The target is the XisI protein from Cyanophyceae: MDTLEHHRQIIRSVIDEYHQLNLNAPDPAIESVCVFDDIRDNYLLLLMGWQGSERIKSVMIHVRLHNNKFWIEEDWTEDGVATDLLQAGIEHNKIVLAFHPPQLRQHTEFAVT

The starting binder is a nanobody, numbered sequentially along its chain: QVQLQESGGGVVGPGGSLRLACAFSGRVTDDFIIAWFRQTPGEERDFVAAIKWSDGSTSYGDFVEGRFTITRDNAKNTVNLQMNFLKPEDTADYYCAALSSRLPSRLPYYWGQGTQVTVSS

Backbone model:
Amino acid sequence: MDTLEHHRQIIRSVIDEYHQLNLNAPDPAIESVCVFDDIRDNYLLLLMGWQGSERIKSVMIHVRLHNNKFWIEEDWTEDGVATDLLQAGIEHNKIVLAFHPPQLRQHTEFAVT
Amino acid sequence: QVQLQESGGGVVGPGGSLRLACAFSGRVTDDFIIAWFRQTPGEERDFVAAIKWSDGSTSYGDFVEGRFTITRDNAKNTVNLQMNFLKPEDTADYYCAALSSRLPSRLPYYWGQGTQVTVSS
Repeated sequence: MDTLEHHRQIIRSVIDEYHQLNLNAPDPAIESVCVFDDIRDNYLLLLMGWQGSERIKSVMIHVRLHNNKFWIEEDWTEDGVATDLLQAGIEHNKIVLAFHPPQLRQHTEFAVT
Repeated sequence: QVQLQESGGGVVGPGGSLRLACAFSGRVTDDFIIAWFRQTPGEERDFVAAIKWSDGSTSYGDFVEGRFTITRDNAKNTVNLQMNFLKPEDTADYYCAALSSRLPSRLPYYWGQGTQVTVSS
């Protein structure tokens, strides 16, 4: 299995685990939806629903695979998706906290680009 | 838990200077990054400057072009933004934020209420 397919398997598994947590602690107003695009390497977890008359539609997680790195474009998890990637054996220098401005990333332990 | 309060905004002519302060209530740990952002109506917040609390290392948005300086004052529990050579384009609401360098999610962003800077000709 090549490195890119291995990374795809990792990120699908990580996001599915958050999805399963949502299913095991359901909010009747909120639906949890995985969107896995293996063609363009975008991996998302969406929260959608209605709270009364208010539309709920948000991206909880968005990770791209690009240039042999995990680009975390959005992450509203408590401990961070990067934590799960590290536990799966991905090194710090293969993870970009892309929800930070590029100039801010240098103050973290993760890759800038 | 950290609470942030900005001060020092105001009205100044082009080429003038202002000094913004961000005061913290609560404990700032060594892993915090303190940053300034700015926002004009209808636009997303732009990154201005950041300082890592533990070692004082700094970074700046490209539009700053050496005109602004971020500093920390450990004794006063504040971070300051010295703004020189102000231009009309610098007119915005300025916000300070605190975030963790070690917790890699968006949840721990703490935001202040903002302070207005107006550069009028």

All structures and effects here are computed, with each outcome drawn from comparing predicted interfaces rather than from measurement.

## Trial 1: A50L + S101D

A50L + S101D is likely a major setback. In the parent sequence, Ala50 in CDR2 and Ser101 in CDR3 only brush the target around its His107. The variant adds bulk and a negative charge there, but it yields no reliable model of the complex, so neither mutation can be singled out.

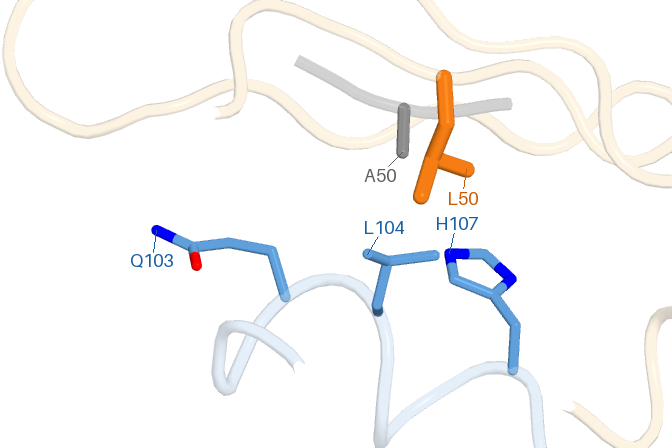
A50L (old side chain gray, new orange) beside target Gln103, Leu104 and His107 (blue). Each close-up shows one of several predicted models, with close polar atoms joined by dashes; the discussion ignores those that don't recur across predictions.

## Trial 2: S59D + P104V + R106P

For this binder, S59D + P104V + R106P is predicted to hinder binding severely. Ser59 in CDR2 normally hydrogen-bonds to target His107 and the Gln103 backbone. In CDR3, Pro104 rests against target Ala82, Leu97 and Phe110, while Arg106 forms a salt bridge with target Glu74. With all three replaced, no convincing binding mode emerges.

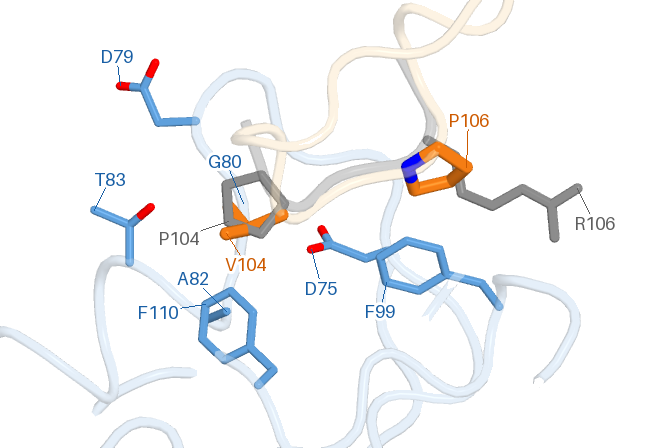
P104V and R106P near target Asp75, Ala82, Phe99 and Phe110.

## Trial 3: S59T + L99V + L107I

The S59T + L99V + L107I variant is modelled as about as good a binder as the parent sequence, which stays. Thr59 retains a hydroxyl and keeps serine's hydrogen bonds. In CDR3, the shorter Val99 loses leucine's packing on target Leu104, while Ile107 holds on to target Trp76 and adds Thr77.

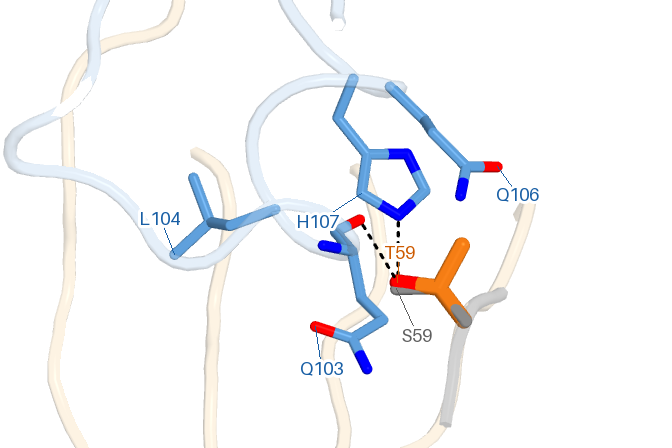
S59T beside target Gln103, Gln106 and His107.

## Trial 4: L99V + L103K + L107G

In a word, the prediction for L99V + L103K + L107G is neutral. Val99 only grazes the target, as does Lys103 in CDR3, where leucine had no consistent contact. Gly107 gives up most of the packing on target Trp76, which suggests the binder depends little on that leucine. The parent sequence is kept.

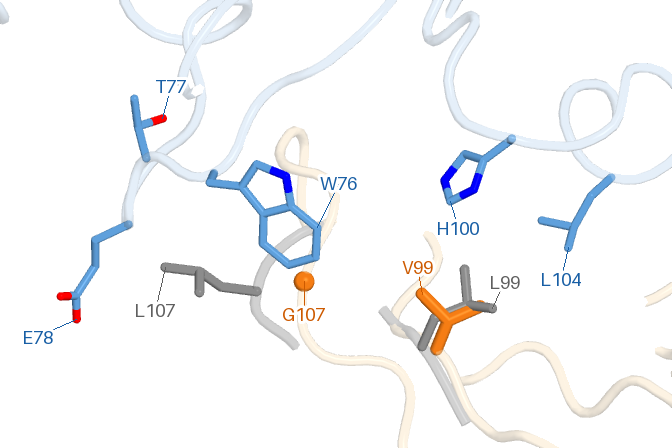
L107G and L99V near target Trp76, His100 and Leu104.

## Trial 5: V28I + L99V

V28I + L99V appears inconsequential for predicted binding and is not kept. Binder position 28, in CDR1, makes no lasting contact with either side chain. Val99 again lets go of target Leu104, so leucine's contact there seems to be worth little.

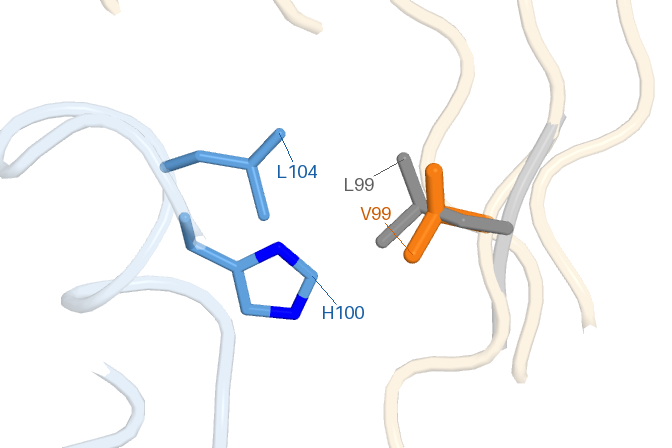
L99V beside target His100 and Leu104.

## Trial 6: S57P + T58V + S59E

Bearing S57P + T58V + S59E, the binder is expected to bind far less strongly. The mutations strip the hydroxyls from a stretch of CDR2 where Ser57 and Ser59 hydrogen-bond to target His107 and Thr58 skims the surface. Losing those bonds is a plausible cause, though the variant has no dependable structure to inspect.

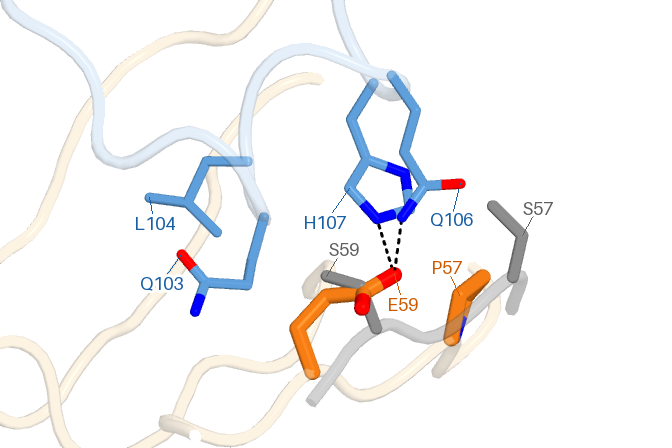
S59E and S57P near target Gln103, Gln106 and His107.

## Trial 7: A50L + T58E + L107I

A50L + T58E + L107I is likely a setback. Leu50 packs against target Leu104 and His107, Glu58 makes no stable contact, and Ile107 extends along target Trp76 to Glu78. However, binder Ile33 and Ser57 lose their hold on target His107, and framework Phe47 loses target Leu104. The larger Leu50 may be crowding its neighbors out, though it is not tested alone.

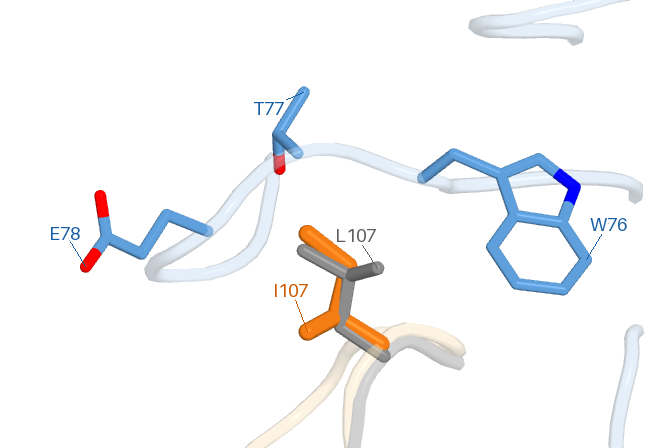
L107I beside target Trp76, Thr77 and Glu78.

## Trial 8: S57Q + S59R

S57Q + S59R is predicted to hinder binding badly, and the complex cannot be modelled with confidence. Glutamine and arginine can both form hydrogen bonds, but they are much longer than serine. CDR2 probably lies too close to target Gln103 and His107 to accommodate them.

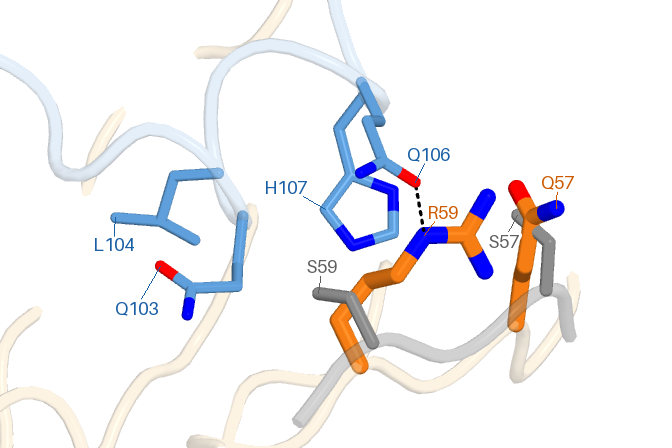
S59R and S57Q near target Gln103, Gln106 and His107.

## Trial 9: I33V + S59K + R106S

The I33V + S59K + R106S variant is computed to be a far worse binder than the parent sequence. It shortens CDR1's Ile33, which packs on target His107, swaps the Ser59 hydroxyl for a long charged chain, and removes the arginine that pairs with target Glu74. No trustworthy binding mode remains, and any of the three could be responsible.

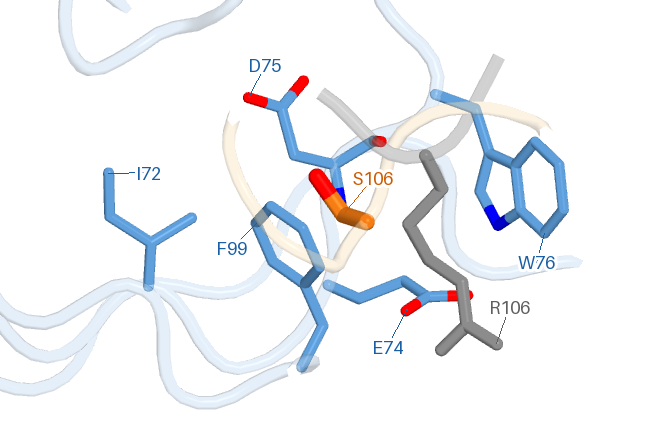
R106S, with the variant laid onto the earlier design's pose, near target Glu74, Asp75, Trp76 and Phe99.

## Trial 10: I33L

Summed up in a word, the prediction for I33L is worse. Leucine still packs on target His107, but binder Ser57 loses its hydrogen bond to that histidine. The two side chains are the same size and differ in where they branch, so shape seems to matter here.

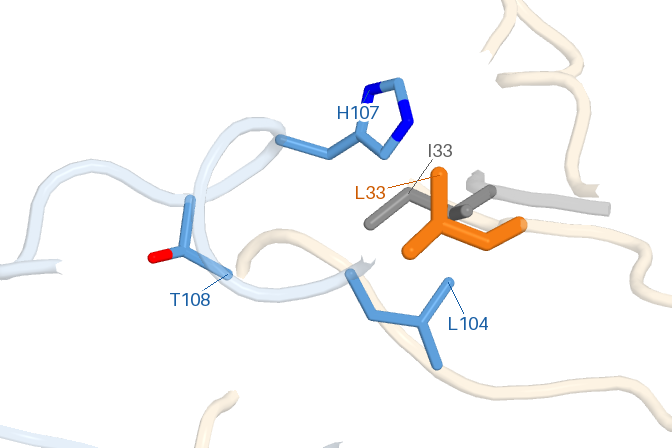
I33L beside target Leu104, His107 and Thr108.

## Trial 11: I33M

I33M appears detrimental to predicted binding. Methionine keeps the contact with target His107 and also reaches Leu104, so the contacts don't explain the decline. Since leucine also fares worse, isoleucine's stiffer, beta-branched side chain may simply fit best.

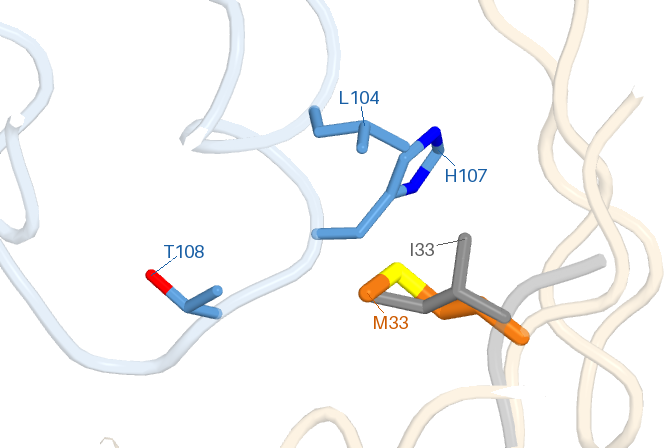
I33M beside target Leu104, His107 and Thr108.

## Trial 12: L99F

With L99F, the binder is expected to bind more strongly, and this variant becomes the parent sequence. The new ring keeps leucine's contact with target Leu104 and adds His100, although binder Ser105 loses a hydrogen bond to the target's Thr77 backbone. Valine and leucine seemed interchangeable here, perhaps because neither is large enough to span both target residues.

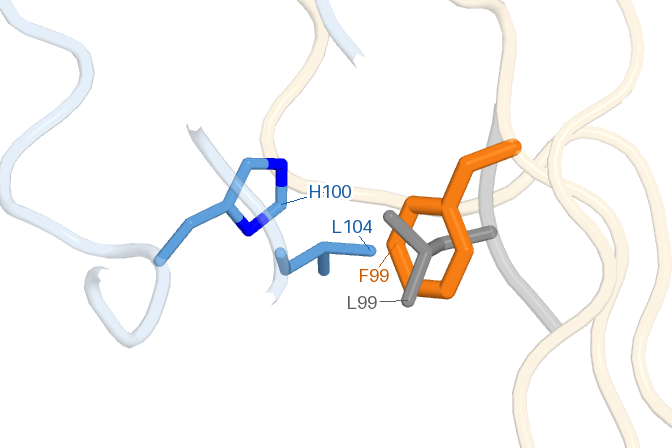
L99F beside target His100 and Leu104.

## Trial 13: L107R

L107R is likely a wash and is not kept. Arginine packs on target Trp76 just as leucine does, presumably through the hydrocarbon part of its chain. Its charge finds no partner, even with target Glu78 nearby.

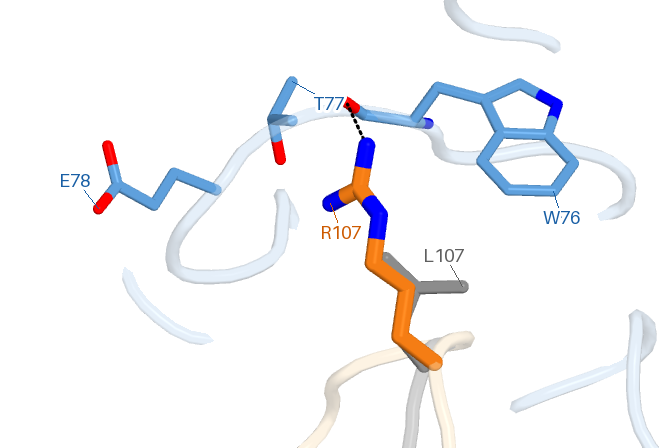
L107R beside target Trp76, Thr77 and Glu78.

## Trial 14: S59D

On its own, S59D is predicted to hinder binding severely, leaving no credible model of the complex. Serine's hydroxyl can donate a hydrogen bond to the backbone of target Gln103, whereas aspartate's carboxylate cannot and is costly to bury. That would also explain why threonine is tolerated, and this mutation could by itself account for trial 2.

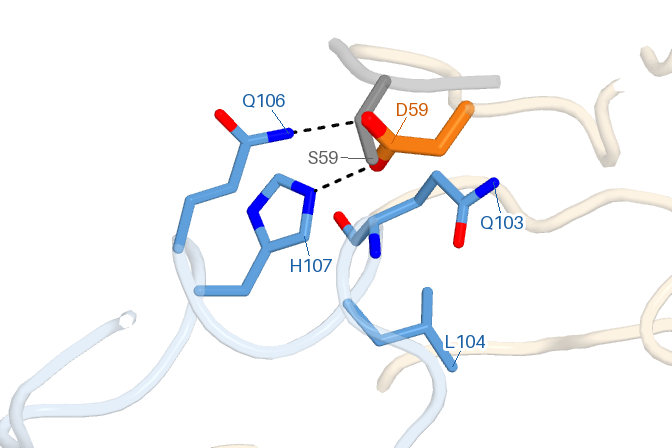
S59D beside target Gln103, Gln106 and His107.

## Trial 15: L103Y + P108R + Y109W

The L103Y + P108R + Y109W variant is modelled as a better binder, and it becomes the parent sequence. These CDR3 positions had little or no steady contact in the outgoing parent. Now Tyr103 packs on target Asp79, Trp109 lies against target Phe99 and His100, and Arg108 forms salt bridges with target Glu78 and Asp79 and hydrogen-bonds to the Glu78 backbone.

Elsewhere, binder Phe37 gains target Pro101 and binder Lys52 bonds to the target's His107 backbone, while CDR3 releases target Glu109 and Ala82. A positive charge suits the acidic loop, and large rings suit the aromatic patch, but the credit belongs to the three mutations together.

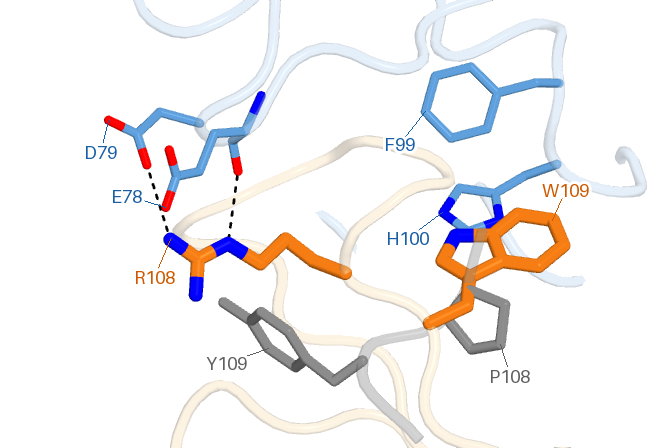
P108R and Y109W, with the old binder laid onto the new pose, near target Glu78, Asp79, Phe99 and His100.

## Trial 16: P104F + R106P

In short, the prediction for P104F + R106P is much worse. Phe104 trades target Leu97 for Ala82, Thr83 and Leu86. Pro106 still touches target Phe99 but loses Trp76, the Glu74 salt bridge and the backbone hydrogen bond with Asp75, for which proline has no amide hydrogen to offer. The new hydrophobic packing apparently cannot make up for those losses.

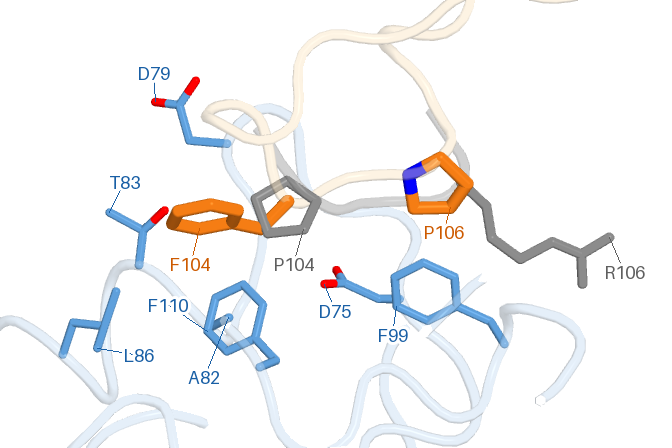
P104F and R106P near target Asp75, Ala82, Thr83, Leu86, Phe99 and Phe110.

## Trial 17: S54G

S54G appears inconsequential for predicted binding, so the parent sequence stays. Neither serine nor glycine engages the target from this CDR2 position. Small shifts elsewhere may cancel out: binder Ser101 gains target Thr108, while binder Lys52 and Trp109 lose packing on target His107 and Phe99, respectively.

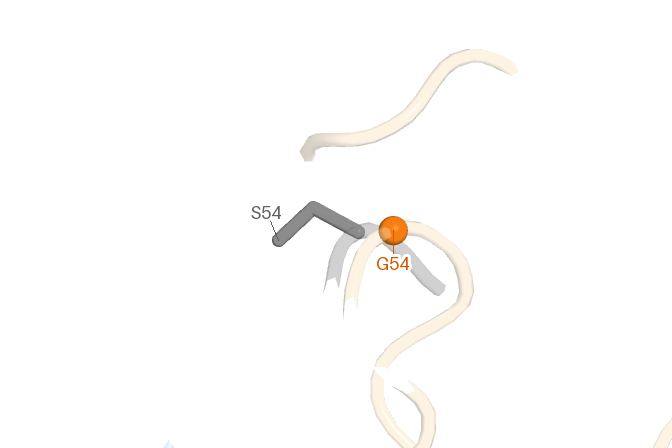
S54G, with no target residue close enough to draw.

## Trial 18: S54G + L107R

Bearing S54G + L107R, the binder is expected to bind more strongly, and both mutations join the parent sequence. Gly54 remains out of contact, while Arg107 keeps leucine's packing on target Trp76 and Thr77 and adds a salt bridge with Glu78. S54G alone was neutral, which points to the arginine. Yet L107R was also neutral in trial 13, so it probably needs the remodelled CDR3, Gly54 or both.

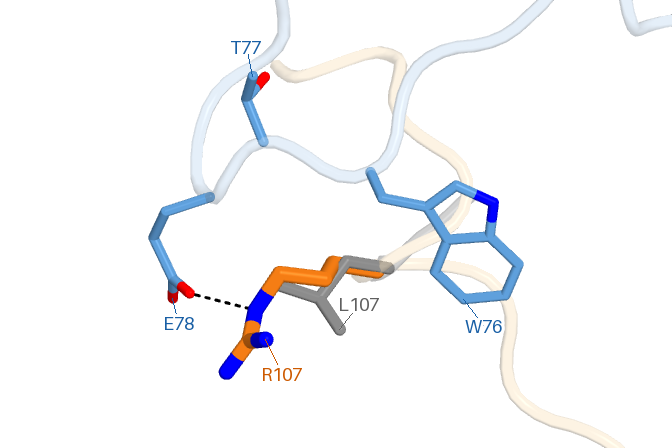
L107R beside target Trp76, Thr77 and Glu78.

## Trial 19: Y103N + R106W

Y103N + R106W is likely a major setback and is not kept. Asn103 loses tyrosine's contact with target Asp79. Trp106 still packs on target Trp76 and Phe99, but the Glu74 salt bridge and the Asp75 backbone bond are gone. Packing alone seems a poor substitute for arginine's polar contacts, though Asn103 may share the blame.

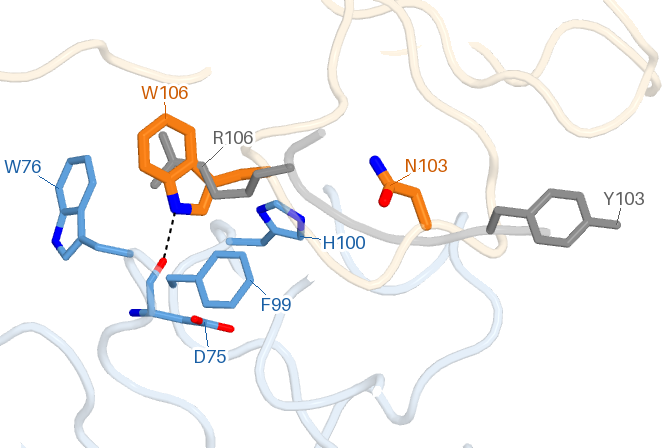
R106W and Y103N, with the old binder laid onto the new pose, near target Asp75, Trp76, Phe99 and His100.

## What the target wants

The best design comes from trial 18 and carries S54G + L99F + L103Y + L107R + P108R + Y109W. It has a confidently modelled interface and is predicted to bind far better than the starting nanobody.

Its sequence is: QVQLQESGGGVVGPGGSLRLACAFSGRVTDDFIIAWFRQTPGEERDFVAAIKWGDGSTSYGDFVEGRFTITRDNAKNTVNLQMNFLKPEDTADYYCAAFSSRYPSRRRWYWGQGTQVTVSS

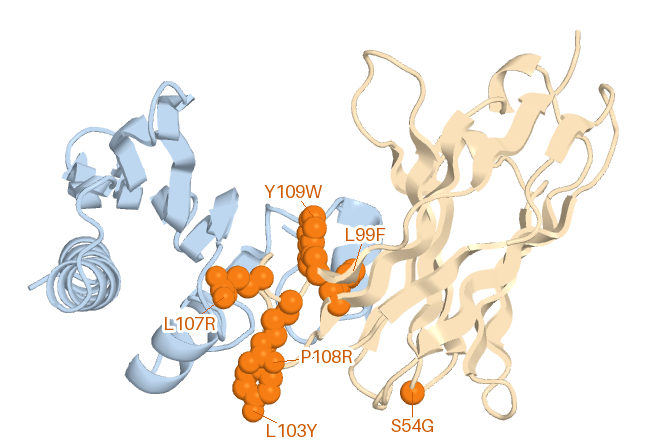
The final complex, with the target pale blue, the binder pale orange and side chains that differ from the start as orange spheres.

Around target Gln103, Leu104 and His107, the predictions favor a close fit: isoleucine at binder position 33, alanine at 50, serine at 57 and a small hydroxyl at 59. Framework Phe37 and Phe47 add packing on target Pro101.

In CDR3, they favor aromatic rings at 99 and 109 against the patch of target Phe99, His100 and Leu104. Along the acidic stretch, they favor Arg106 for target Glu74, with Arg107, Arg108 and Tyr103 facing target Glu78 and Asp79. Binder Pro104 stays against target Leu97 and Phe110.

The predictions argue against charged or long side chains at binder position 59, and against leucine or methionine at 33. Replacing Arg106 also looks risky: every variant that does so fares far worse, although each carries other mutations too.